Scientist: The target is a MIP18 family-like domain-containing protein: MISKKDVLGELSLVIDPELNINIVDLGLIYDILIDQKKKSVEIVMTLTSPGCPLAIVFDEWVPNAAKKAAGVGEARVNLVWEPVWNPDKISENGKEELGILQ

The starting nanobody, numbered sequentially along its chain, is: QVQLVESGGGLVQAGASLRLSCAASGSLDSSNILRMGWYRQAPGKQRELVAAINVRRDRTNYADSVKGRFTISRDRAKNMVYLQMNSLKPEDTAVYYCNFVWLEGGQLFVSWGQGTQVTVSS

Folding the sequences together gives this model.
């Protein structure tokens, strides 16, 4: 049985190569949609800015990481722009690493 | 529109010192900068963080391999960041890149320099 917690754990190992912070801490993951019958997951996510060239990179890296979670056979990225990402979505750990003060 | 230019690289003997500089050009408001950093990439290896400044927290961070030998600093007035590299070793040989992270209009941006070569011979 696929678990959102397990998938999220694998996604936390995906590092943004420009910021050196994982994509979960950056607040890029909006939702994980699980189809238990098809053993598939859809990663609903965004980027820190429109037109970021990392869209192509994450389209490869994110499904590969998600498939490492137990029971996942297929994974894909659904890139969305709503709600608009903003720095408040960054985790406390990510804010510490970037020097953002709340 | 924001361009970063590194300088100060070169060929030196082990034990020598170098100081790298990185200047930002273009329309970058210094008050928007969150982080300045130095990364390096040796041939056939992944780019790695060397040192960073969290500008608003005035806090520095170093890779373990360079602690005690390298010092990052900045010039607030000129949007410049520096890396003082002392006691250089052959394993410090790499292309060194600076980057700036800033906020503008509620979005996070990253700029990179073109790189400067540092070569340390035994």

All structures and binding outcomes here are predictions, with no measurements behind them.

In the first round, do N54Q, V101K and L108E together improve binding?

Colleague: No, predicted binding declines, so the starting design stays. Originally, N54 in CDR2 hydrogen-bonds to the backbone of target E96. In CDR3, V101 rests on target L19, and L108 on target L19 and W85. The variant has no reliable pose. Putting two charges against a greasy surface is probably costly, but no single mutation can be blamed.

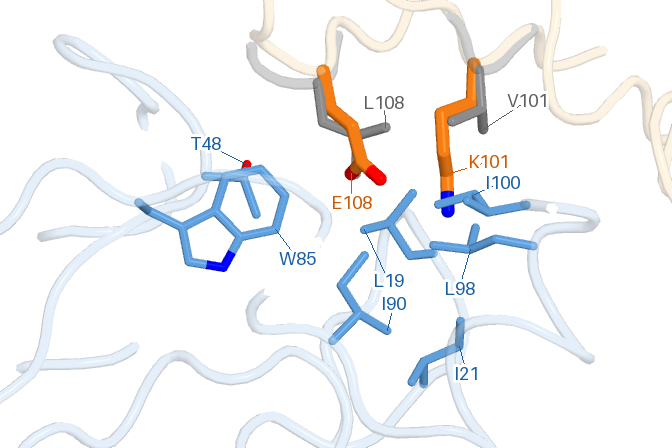
L108E and V101K laid onto the earlier pose near target L19, W85 and L98, with old side chains gray, new ones orange and target residues blue. Each close-up shows one of several predicted models, with close polar atoms joined by dashes; the discussion ignores those that don't recur across predictions.

Scientist: Is binding enhanced by D29F?

Colleague: Yes, it is predicted to be, and this becomes the working design. Neither aspartate nor phenylalanine at this CDR1 position touches the target consistently, so the contacts don't explain the gain.

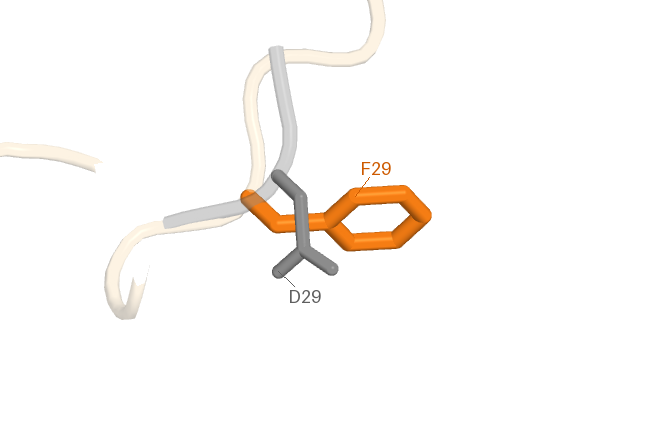
D29F, with no target residue close enough to be drawn.

Scientist: What does L34V do to target engagement?

Colleague: Probably nothing much, so L34 stays. In CDR1, the shorter valine meets target I100 just as leucine does, while binder L108 loses a contact with target T48. Either hydrophobic side chain seems to serve in this setting.

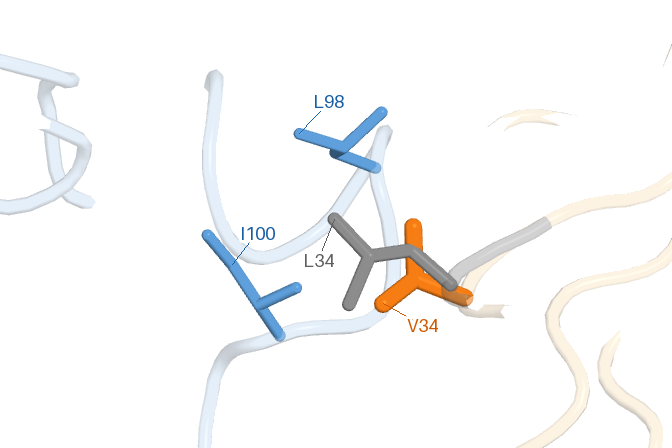
L34V beside target L98 and I100.

Scientist: Does R56V make the binder stick better?

Colleague: No, it makes predicted binding far worse and is dropped. R56 in CDR2 lies against target L101, and with valine no dependable pose emerges. Arginine's reach or charge may matter, or the branched valine may disturb the loop. That one contact doesn't settle it.

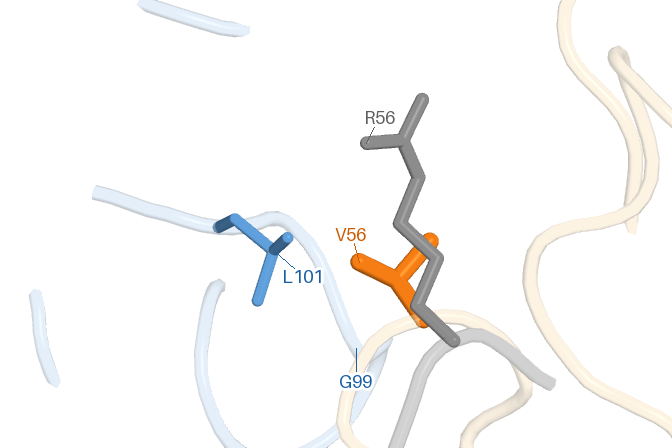
R56V laid onto the earlier pose near target G99 and L101.

Scientist: Do N54Y, L108E and F109Y together compromise binding?

Colleague: Yes, severely in the prediction, and none is kept. Binder N54 bonds to target E96 and touches G99, binder L108 sits on target L19, T48 and W85, and its neighbor F109 has no lasting contact. The variant can't be placed with confidence. L108E, shared with the first round, is a suspect, though it isn't isolated.

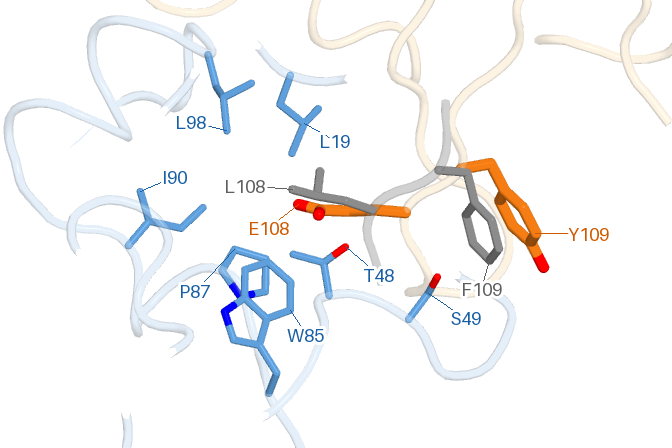
L108E and F109Y laid onto the earlier pose near target L19, T48, S49 and W85.

Scientist: Compared with the working design, does Q107N improve binding?

Colleague: No, predicted binding is on a par, and Q107 remains. Both amides at this CDR3 position lean on target S49, so removing one methylene seems to matter little.

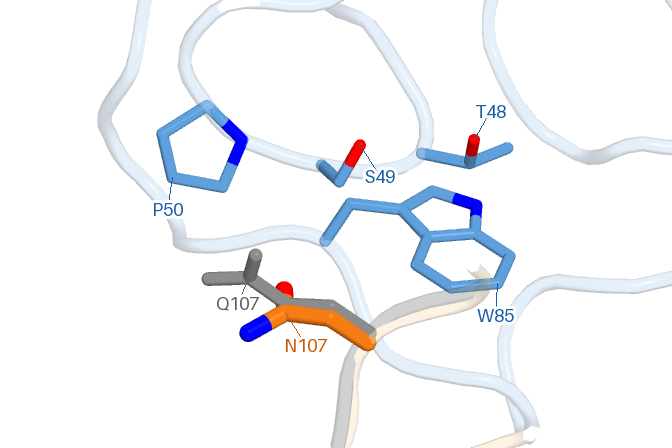
Q107N near target T48, S49, P50 and W85.

Scientist: Is binding enhanced by V101P?

Colleague: Yes, greatly, by prediction, and it joins the working design. Valine touches only target L19, whereas proline reaches both L19 and L98. Its compact nonpolar ring appears to fit between the two leucines, and its restricted backbone may also steady CDR3.

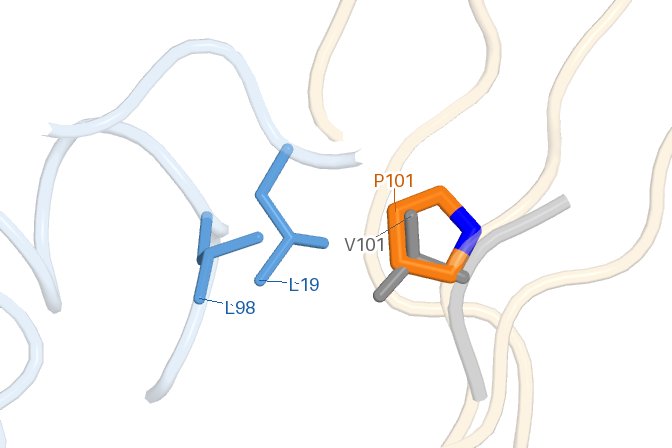
V101P beside target L19 and L98.

Scientist: What follows for engagement from combining N54Q, Q107L and F109Y?

Colleague: Probably stronger engagement, and all three are carried forward. The longer Q54 keeps the bond to target E96, adds one to the backbone of E97, and touches L98 as well as G99. Where binder Q107 now only grazes target P50, leucine settles against S49 and P50. Binder Y109 gains contact with target S49.

Between them, the backbone of binder L108 forms new hydrogen bonds to target T48 and S49, suggesting a better seated CDR3. The gain comes despite binder R56 leaving target L101 and binder R57 losing a salt bridge to target E96. The credit can't be divided among the mutations.

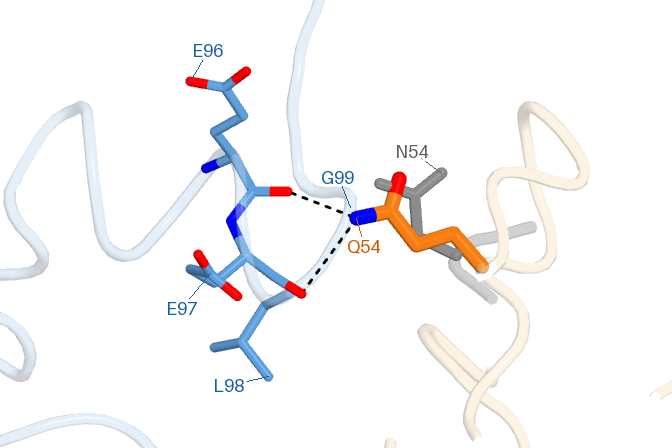
N54Q near target E96, E97, L98 and G99.

Scientist: Do Q54F, P101M and L107F make it stick better?

Colleague: No, modelled binding is much worse, with no trustworthy pose, so the working design stands. Phenylalanine can't make binder Q54's side-chain hydrogen bonds, methionine replaces the rigid ring against target L19 and L98, and F107 brings more bulk to target S49 and P50. Any of these could be responsible.

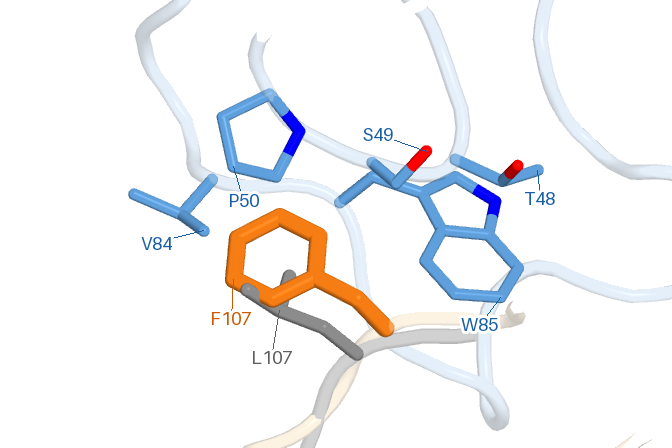
L107F near target S49, P50, V84 and W85.

Scientist: Does L108F compromise binding?

Colleague: Yes, predicted binding falls sharply, so leucine stays. Phenylalanine still touches target L19, T48 and W85 and even adds L98, but the backbone hydrogen bonds to T48 and S49 vanish. Binder P101 also loses target L98, and binder Y109 loses target S49. The larger ring seems to push the loop out of place, so touching more residues needn't mean a better fit.

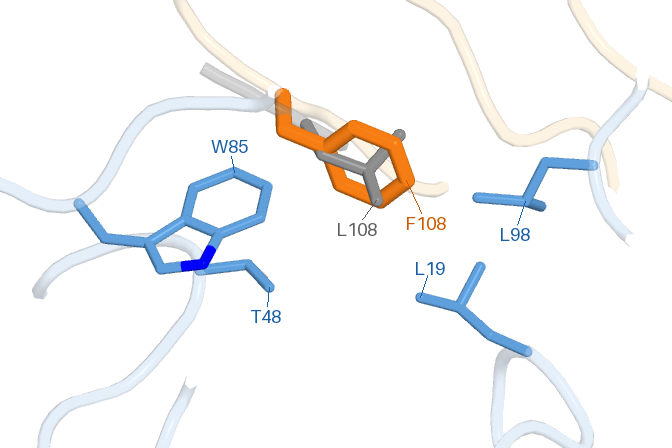
L108F among target L19, T48, W85 and L98.

Scientist: Does L108R improve on the working design?

Colleague: No, computed binding declines steeply, and it is discarded. Leucine's packing and backbone bonds give way to no convincing pose at all. A long, charged side chain probably suits the largely nonpolar site by target L19 and W85 poorly.

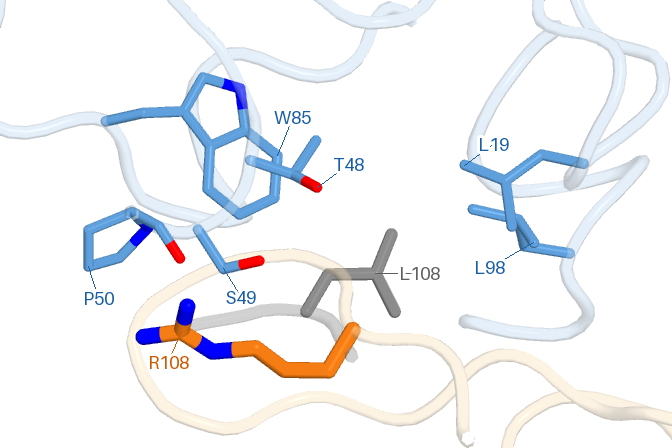
L108R laid onto the earlier pose near target L19, T48, W85 and L98.

Scientist: Is binding enhanced by V110I?

Colleague: No, it is predicted to be greatly diminished, and V110 is retained. Both residues at this CDR3 position touch target E18 and L19, but with isoleucine, binder L108 loses target L19 and its hydrogen bonds to T48. New contacts, binder Q46 with target W61 and binder R56 with target L101, don't compensate. One extra carbon may be enough to shift the binder.

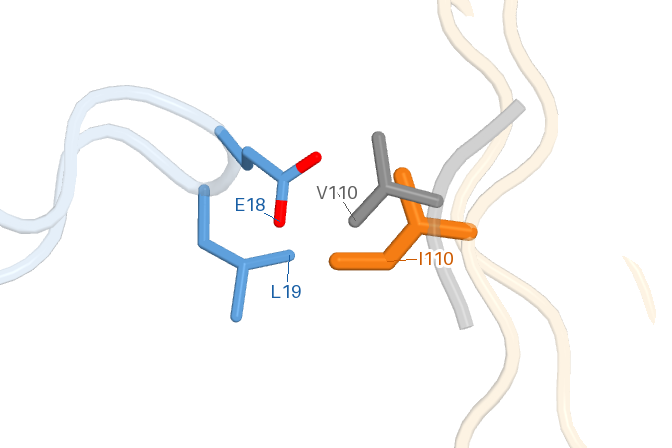
V110I beside target E18 and L19.

Scientist: What is the consequence of Y109A for engagement?

Colleague: Probably much weaker engagement, so tyrosine stays. Alanine gives up the contact with target S49, and binder L108 loses backbone hydrogen bonds to target T48 and S49. I infer that the aromatic ring helps brace this stretch of CDR3.

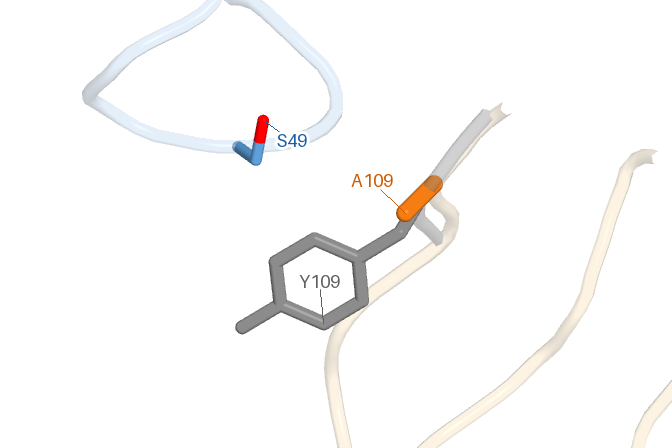
Y109A beside target S49.

Scientist: Do R59K, L107P and L108Y make the binder stick better?

Colleague: No, predicted binding is far worse, the pose is uncertain, and the set is dropped. R59 in CDR2 forms a salt bridge with target E96, which lysine could in principle keep. Proline may distort the binder's backbone by target S49 and P50, and tyrosine at 108 may crowd the site as phenylalanine seems to. Their effects can't be separated.

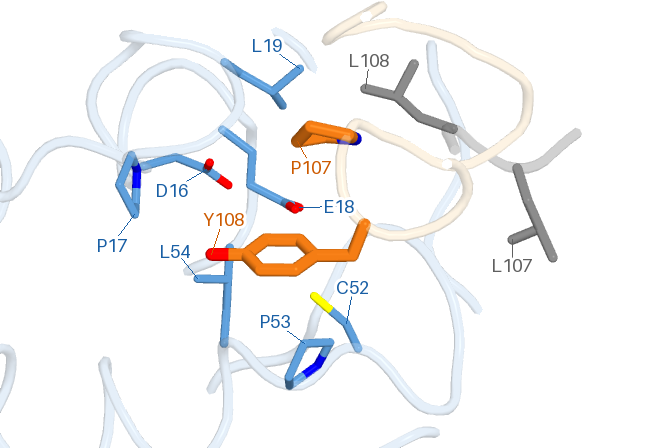
L108Y and L107P laid onto the earlier pose near target P17, E18, L19 and P53.

Scientist: Does L107E compromise binding?

Colleague: Yes, the prediction is weaker, so L107 remains. Glutamate leaves target S49 and P50 and only brushes P87, while binder L108 loses its packing and hydrogen bonds with target T48. A charged group probably prefers water to this uncharged patch, loosening the loop.

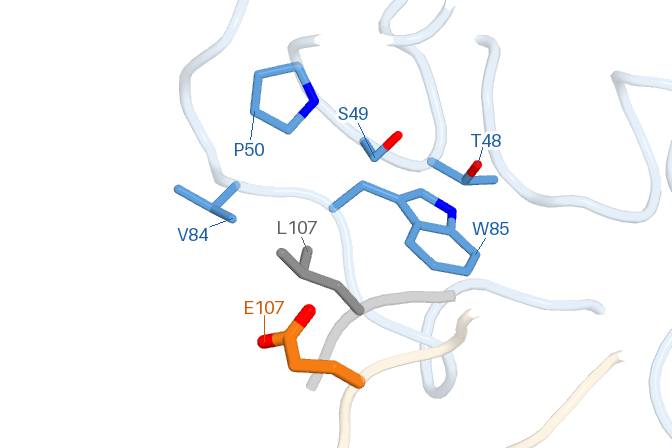
L107E near target T48, S49, P50 and W85.

Scientist: On the present working design, does L34V improve binding?

Colleague: Yes, predicted binding improves, and it is kept. Valine holds on to target I100 and adds L98. Binder R35 gains a hydrogen bond to the backbone of target E97, and binder L108 also reaches target L98. The same mutation made little difference earlier, so the smaller side chain may allow a closer fit only after the intervening changes.

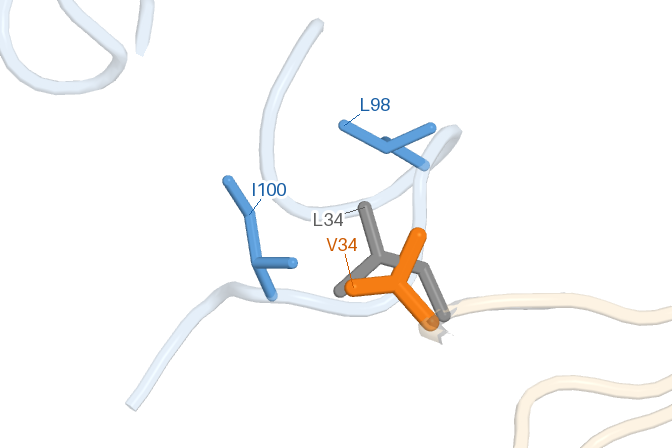
L34V in the updated working design, beside target L98 and I100.

Scientist: Which design is best overall?

Colleague: This one, carrying D29F, L34V, N54Q, V101P, Q107L and F109Y. It is predicted to bind far better than the start, with a confidently modelled interface: QVQLVESGGGLVQAGASLRLSCAASGSLFSSNIVRMGWYRQAPGKQRELVAAIQVRRDRTNYADSVKGRFTISRDRAKNMVYLQMNSLKPEDTAVYYCNFPWLEGGLLYVSWGQGTQVTVSS

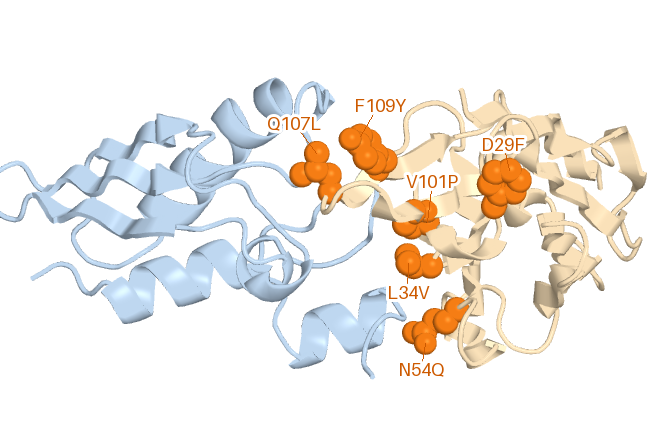
The whole final complex, with the target pale blue, the binder pale orange and the side chains that differ from the start as orange spheres.

Scientist: So what does this target want from a binder?

Colleague: The predictions favor closely fitted nonpolar side chains on target L19, W85, L98 and I100, supplied by binder V34, P101, L108 and V110. They also favor a CDR3 backbone that hydrogen-bonds to target T48, apparently supported by leucine at binder position 107 and an aromatic ring at 109.

Polar groups surround that core. Binder R35 bonds to the backbone of target L19 and E97, binder Q54 and R59 engage target E96, and binder Y39, N99 and W112 bond to target E18, though most of these are not varied alone. Binder F29, and R56 over valine, are favored for unclear reasons.

The changes to avoid in the binder, by these predictions, are charge at 108, glutamate at 107, extra bulk at 108 or 110, and trimming 109 to alanine.